Biochemist: The target is carbonic anhydrase from Pseudomonadota: MHDCCSHKVAGFSRRQAFGMIALGGGVSLLSTLAPGLARARGHTDMLLLTCMDYRLTEETIAYMDGRGLRDKYDHVVLAGASLGALTDKYPSWGETFWSHLDVAINLHAIHKVMVLDHRDCGAYKVILGANAVDSPDKELAAHTQALHALQKEIKRRHEHLEVELGLMALDGKVQEIA

The starting binder is: VNPDDLNPELNEYQNRKLRFTRLRDELRKKYRAEAAARGELTPEADQAIRIQVKREIMEILDAEDAAAAQ

A model of the two together, with the target as the first chain:
């Protein structure tokens, strides 16, 4: 009796749908026969946390596509990514990340979080000071520290989640952080 | 190297990232505008532009690094 595939978006279980099918099989027929389109819960495996930096939006999508992850992740975008989720300077940023992670767990049954920081991050400069990230080694160390701290806190709150960590350079190349 | 693209208060590493960013934005804007003017800015052309710009930036920066080492 309950037809979860009949969300108002698709409009199913109506006798009037037969009239539309008779008029033109191509208009709605495949849509009405594709119950998966009405599934309200997503089919993502993971949540991706990245920074808001405009230079890397396309590179991030290309990276995920190249890994076969198109349509497989929820995307949370937060200034400073790992550091943004942790910083005491902006506690509401962390609250937003954790509440969105809870949504992804509860609605999409994700089993993984990927945290992808990037080099030349403005939020790192603002929060830690430009001198804290003014060489490649200091920058890597600062990102590694924040990524590991967020990984630890994710595992503390949600022991079942796998956590992957990365650092994207401005050219889009990703260094995995163990 | 255009001196106006450098910030004298930044070190060499910081300036290289600043220059990378300025070149990226400049070259992508130029090539996208040229393709759009020809009616040829498709998603595939845009991807090719991004790849080309990345390669050109690395060539420019590598050439500038080599010149500065002389």
């Amino acid at each position: 009796m309950h037809d979860c595939c009949s969300h108002k978006v698709a409009g199913f279980s109506r006798r009037q749908a037969f009239g539309m099918i008779a008029l033109g099989g191509g208009v709605s027929l495949l849509s009405t026969l594709a119950p998966g389109l009405a599934r309200a819960r997503g089919h993502t495996d993971m949540l991706l946390l990245t920074c808001m930096d405009y230079r890397l939006t396309e590179e991030t999508i290309a990276y995920m596509d190249g890994r076969g992850l198109r349509d497989k992740y929820d995307h949370v975008v937060l200034a400073g990514a790992s550091l943004g989720a942790l910083t005491d300077k902006y506690p509401s940023w962390g609250e937003t990340f954790w509440s969105h992670l809870d949504v992804a767990i509860n609605l999409h049954a994700i089993h993984k979080v990927m945290v992808l920081d990037h080099r030349d991050c403005g939020a790192y400069k603002v929060i830690l000071g430009a001198n804290a990230v003014d060489s490649p080694d200091k920058e890597l160390a600062a990102h590694t520290q924040a990524l590991h701290a967020l990984q630890k806190e994710i595992k503390r709150r949600h022991e079942h989640l796998e956590v992957e960590l990365g650092l994207m350079a401005l050219d889009g190349k990703v260094q995995e952080i163990a | 190297v255009n001196p106006d693209d450098l910030n004298p208060e930044l070190n060499e590493y910081q300036n290289r990232k600043l220059r990378f960013t300025r070149l990226r934005d400049e070259l992508r804007k130029k090539y996208r505008a040229e393709a759009a003017a020809r009616g040829e800015l498709t998603p595939e052309a845009d991807q090719a532009i991004r790849i080309q710009v990345k390669r050109e930036i690395m060539e420019i920066l590598d050439a500038e690094d080599a010149a500065a080492a002389q």

Structural biologist: Every structure and effect here is predicted, and none rests on binding measurements.

Biochemist: Binder F20, in the first helix, rests against target L170 and D171. Does F20->L leave predicted binding intact?

Structural biologist: No, it impairs it severely. No reliable complex emerges, suggesting that leucine cannot replace the broad aromatic ring on this loop.

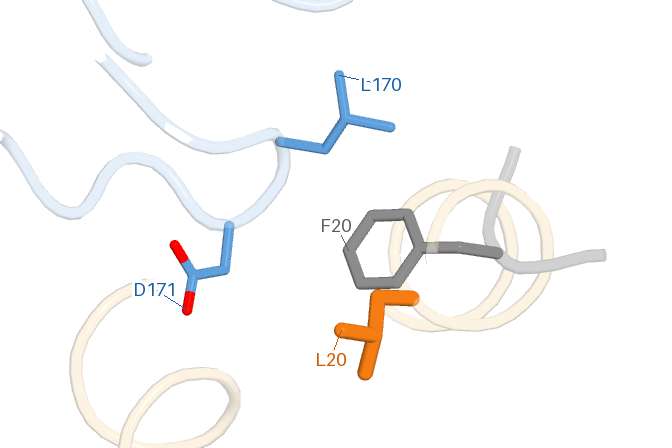
F20->L beside L170 and D171, with the old side chain gray, the new one orange and target residues blue. These views use one predicted model apiece and draw its polar contacts as dashes; the text goes by what most predictions agree on, which may be fewer bonds.

Biochemist: Binder D25 touches and hydrogen-bonds to target Y54. Would D25->L be a step backward?

Structural biologist: Yes, modelled binding worsens, and the binder's placement becomes uncertain. Leucine cannot accept that hydrogen bond, which may explain it.

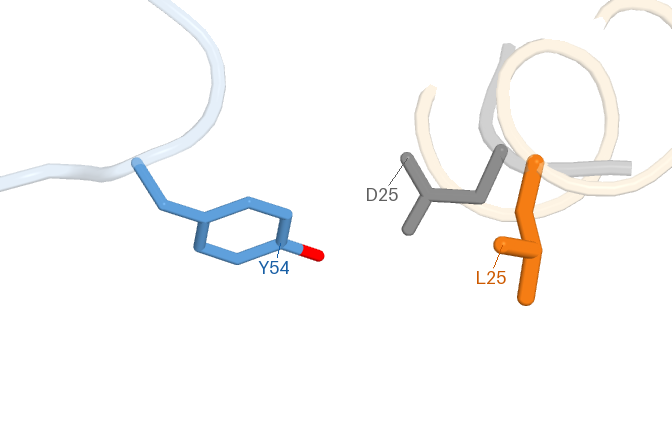
D25->L beside target Y54.

Biochemist: Binder Y13 lies against target S135, P136 and E139, hydrogen-bonding to E139. Any penalty from Y13->K?

Structural biologist: Yes, a large predicted penalty, with no convincing docking. Lysine could pair with glutamate, but charge apparently cannot substitute for the ring and hydroxyl.

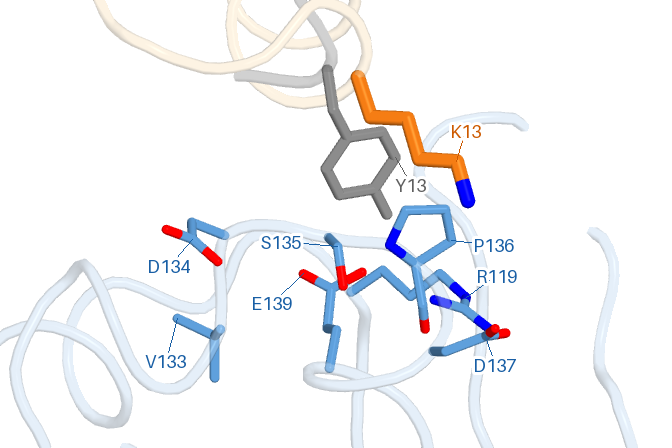
Y13->K near target S135, P136 and E139.

Biochemist: Binder Q14 touches target D134. What is the net effect of Q14->E?

Structural biologist: A large gain in predicted binding, making this the best design so far. E14 still touches D134 and forms a salt bridge with target K125, which may outweigh sitting near the negative D120.

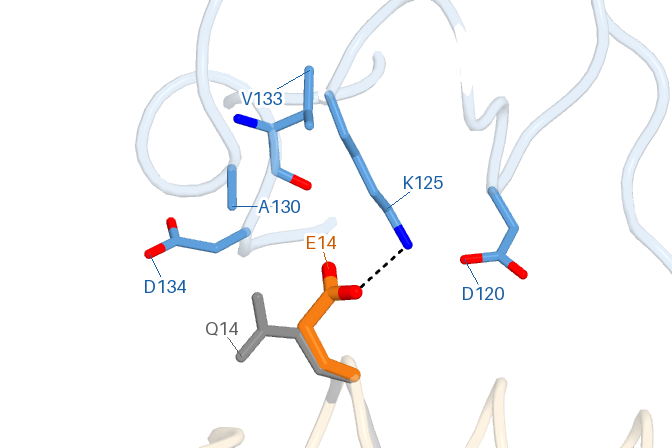
Q14->E with target D120, K125 and D134.

Biochemist: In that design, binder Y13 also hydrogen-bonds to target R119. Does Y13->F leave binding intact?

Structural biologist: No, computed binding falls sharply. The ring keeps its contacts and adds target D134, but the bonds to R119 and E139 vanish, implicating the missing hydroxyl. Binder E14 and D25 also lose some packing.

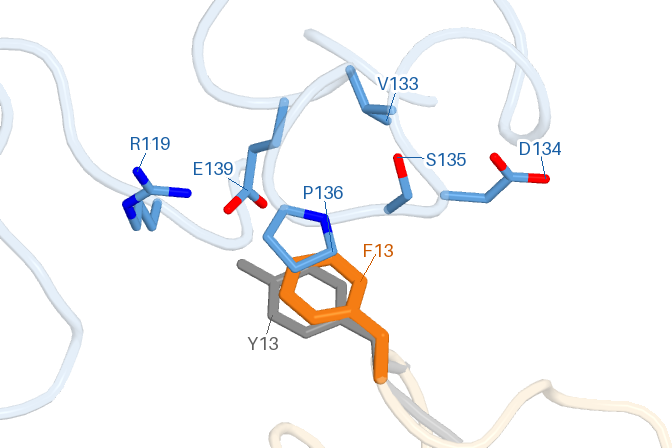
Y13->F with target R119, P136 and E139.

Biochemist: Would Y13->H, a polar ring at the same site, be a step backward?

Structural biologist: Yes, a long one in the predictions. The binder sits differently, with H13 against target D120, G122 and K125, hydrogen-bonding to K125 and the G122 backbone. Histidine may be too short to reproduce tyrosine's bonds.

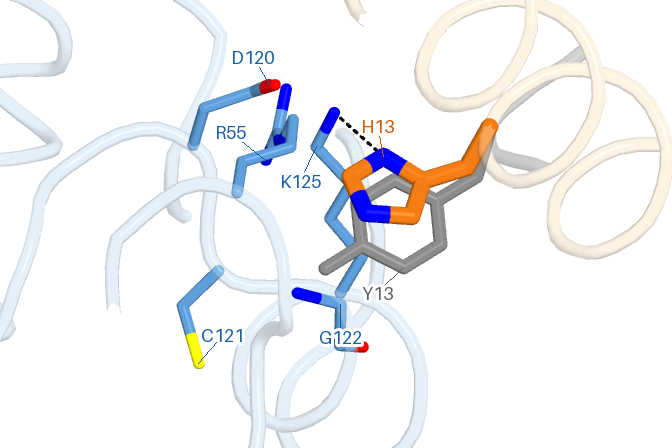
Y13->H with target D120, G122 and K125.

Biochemist: Binder T21 touches and hydrogen-bonds to target R55. Any penalty from T21->V?

Structural biologist: Yes, a heavy predicted one, and no dependable binding mode. Valine has nearly threonine's shape, so the hydroxyl probably matters.

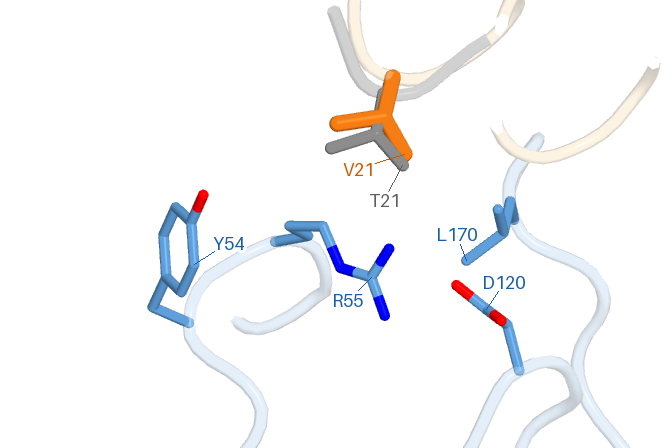
T21->V near target Y54 and R55.

Biochemist: Binder R24 touches target R55, and binder K54, in the second helix, touches target D171. Each bonds to its partner's backbone. What is the net effect of R24->Y with K54->N?

Structural biologist: A large modelled loss. Y24 lies against target Y54 and R55, while N54 bonds to target E59. Binder M58 gains contact with D171, but F20 loses it, and binder R32 loses its salt bridge to target E58. Losing both backbone bonds may hurt, though neither substitution can be singled out.

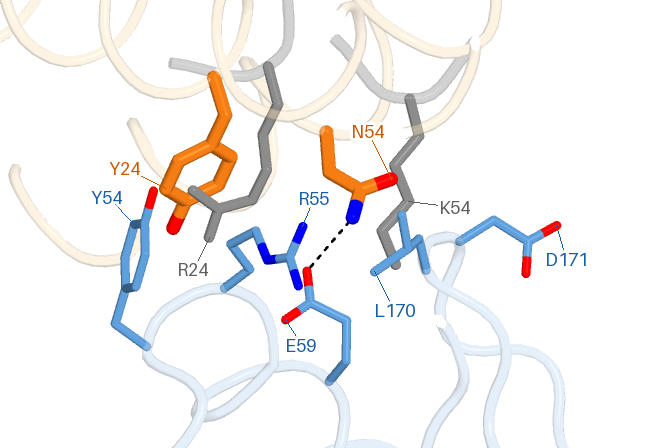
R24->Y and K54->N with target Y54, R55, E59 and D171.

Biochemist: Binder K17 touches target D120 and L170, forms salt bridges with D120 and E139, and sits near K125. Does K17->N leave binding intact?

Structural biologist: Yes, and it improves the prediction, so it joins E14 in the best design so far. N17 still touches D120 and L170. Its salt bridges go, as do the Y13–R119 bond and E14's pairing with K125. Relieving repulsion from K125, and E14's from D120, may help, but the contacts don't fully explain the gain.

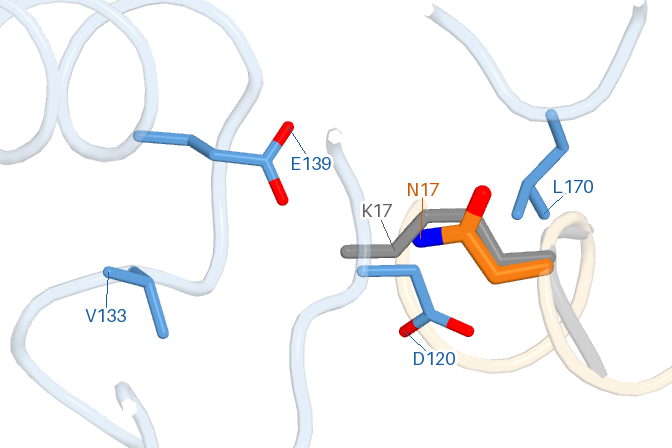
K17->N with target D120, E139 and L170.

Biochemist: Binder T21 bonds to target R55, and binder M58 touches target D171. Would T21->E with M58->H be a step backward?

Structural biologist: Yes, predicted binding worsens greatly. E21 forms a salt bridge with R55 and H58 hydrogen-bonds to D171, yet binder D25 loses its hold on target Y54. The longer glutamate might disturb that neighbor, but either substitution could be responsible.

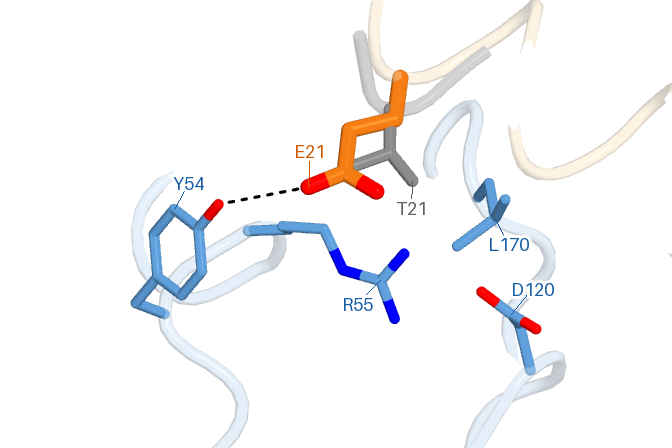
T21->E near target Y54 and R55.

Biochemist: With binder Y13 on the target's P136 and E139 patch and M58 on D171, any penalty from Y13->Q plus M58->P?

Structural biologist: Yes, a severe computed penalty, with no trustworthy placement. Glutamine lacks the ring and proline tends to break helices, so both are suspects.

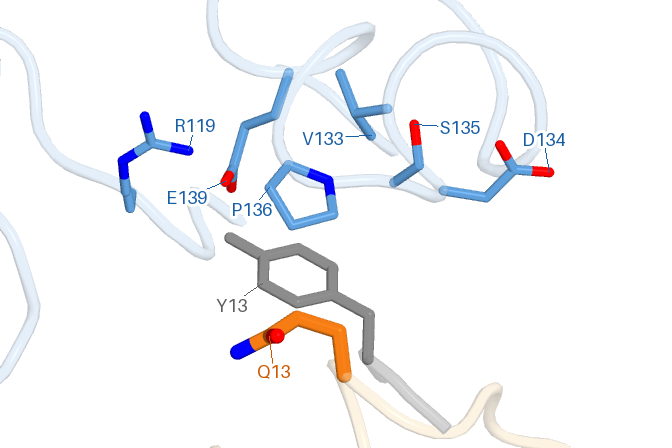
Y13->Q near target S135, P136 and E139.

Biochemist: Binder F20 covers target L170 and D171, while binder R50 forms a salt bridge with target E58. What is the net effect of F20->R with R50->E?

Structural biologist: A large predicted loss, and the docking is unresolved. Removing the ring was already costly alone, and E50 could also repel E58.

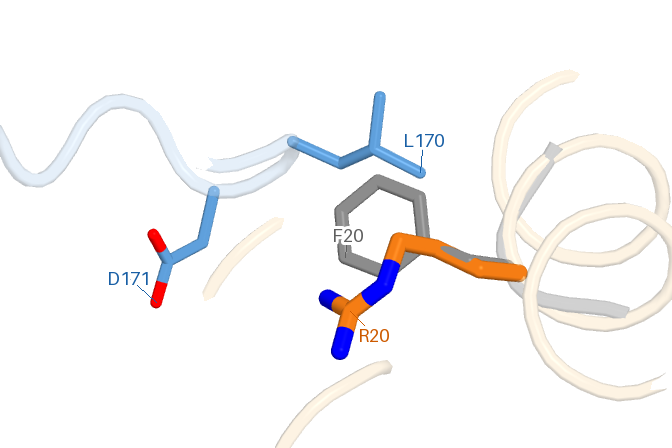
F20->R near target L170 and D171.

Biochemist: Binder K54 touches target D171 and bonds to its backbone. Does K54->E leave binding intact?

Structural biologist: No, it impairs modelled binding. E54 loses that bond and puts a negative charge near D171. Binder R24 and R28 gain salt bridges with target E59, apparently not enough to compensate.

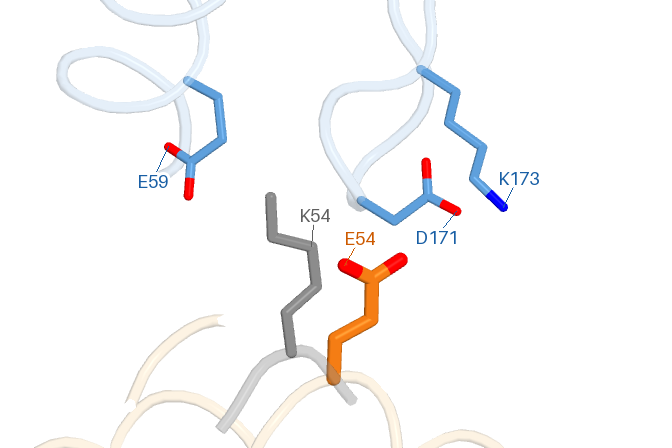
K54->E with target E59 and D171.

Biochemist: Binder R50 pairs with target E58, and K54 with the D171 backbone. Would R50->V plus K54->N be a step backward?

Structural biologist: No, a predicted step forward, and both enter the best design so far. V50 nestles against target E58 and E59. N54 keeps the D171 backbone bond and adds a bond to E59, which also gains a salt bridge from binder R28. Shorter side chains may fit this acidic surface better, though the credit cannot be divided.

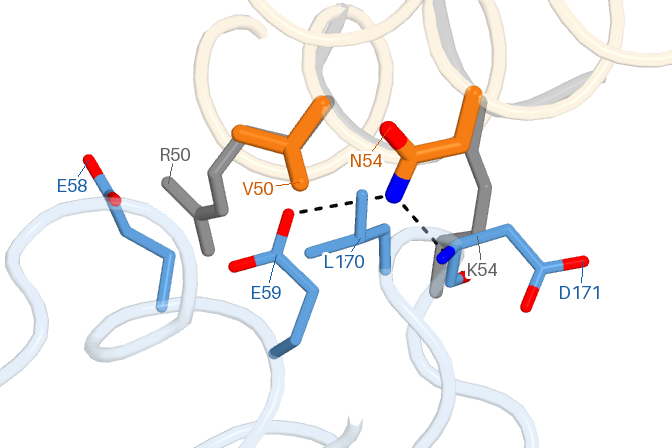
R50->V and K54->N with target E58, E59 and D171.

Biochemist: Binder R24 now touches target Y54 and R55, retaining its backbone bond, while N54 links target E59 and D171. Any penalty from R24->Y with N54->K?

Structural biologist: Yes, the predictions show a penalty. Y24 keeps the packing without the bond. K54 pairs with E59 and bonds to the target's R55 and L170 backbones. Binder F20 loses D171, and R28 and R32 lose their salt bridges to E59 and E58, respectively. Both mutants containing Y24 fare worse, which casts suspicion on it without isolating it.

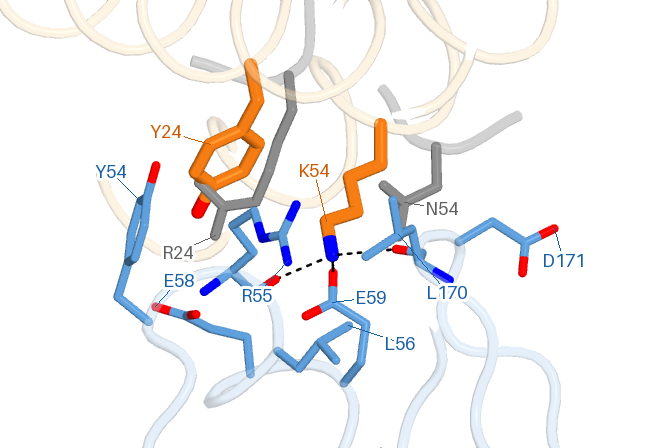
R24->Y and N54->K with target Y54, R55, E59 and L170.

Biochemist: Binder R32 forms a salt bridge with target E58. What is the net effect of R32->N?

Structural biologist: Essentially none in the predictions, and the substitution is not kept. N32 makes no lasting target contact. The bridge seems dispensable, perhaps because binder R28 also pairs with E58.

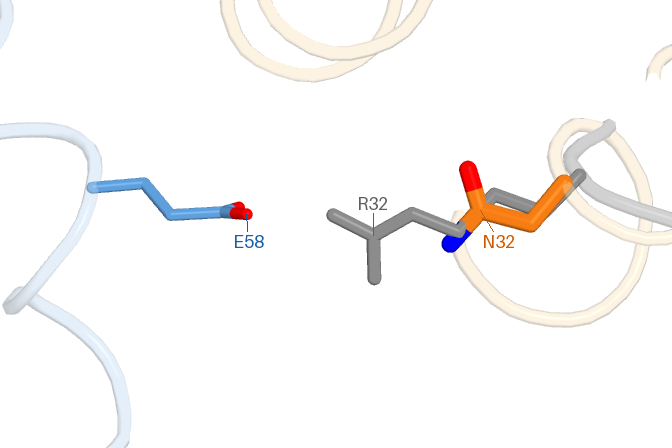
R32->N near target E58.

Biochemist: Which design comes out best overall?

Structural biologist: The one carrying Q14->E, K17->N, R50->V and K54->N. It has a confidently modelled interface and is predicted to bind far better than the start.

Its sequence is: VNPDDLNPELNEYENRNLRFTRLRDELRKKYRAEAAARGELTPEADQAIVIQVNREIMEILDAEDAAAAQ

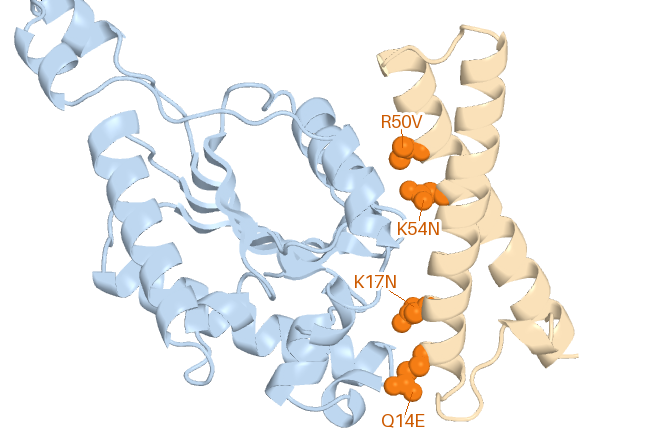
The whole final complex, with the target pale blue, the binder pale orange and side chains differing from the start as orange spheres.

Biochemist: What does this target want from a binder?

Structural biologist: The predictions favor a first helix anchored by aromatic rings and specific hydrogen bonds. Binder Y13 seems to need both ring and hydroxyl at target P136 and E139, and F20 its ring over L170 and D171. T21 and D25 supply polar partners for target R55 and Y54. R24, bonded to the R55 backbone, looks worth keeping, on less direct evidence.

They also favor glutamate at binder position 14, a compact neutral asparagine at 17, and V50 together with N54 against target E58, E59 and D171. R32 appears optional.

They disfavor replacing either aromatic anchor, putting hydrophobic side chains at 21 or 25, and placing negative charge at 54. Salt bridges alone are a poor guide, since predicted binding can improve when they are lost and worsen when they are gained.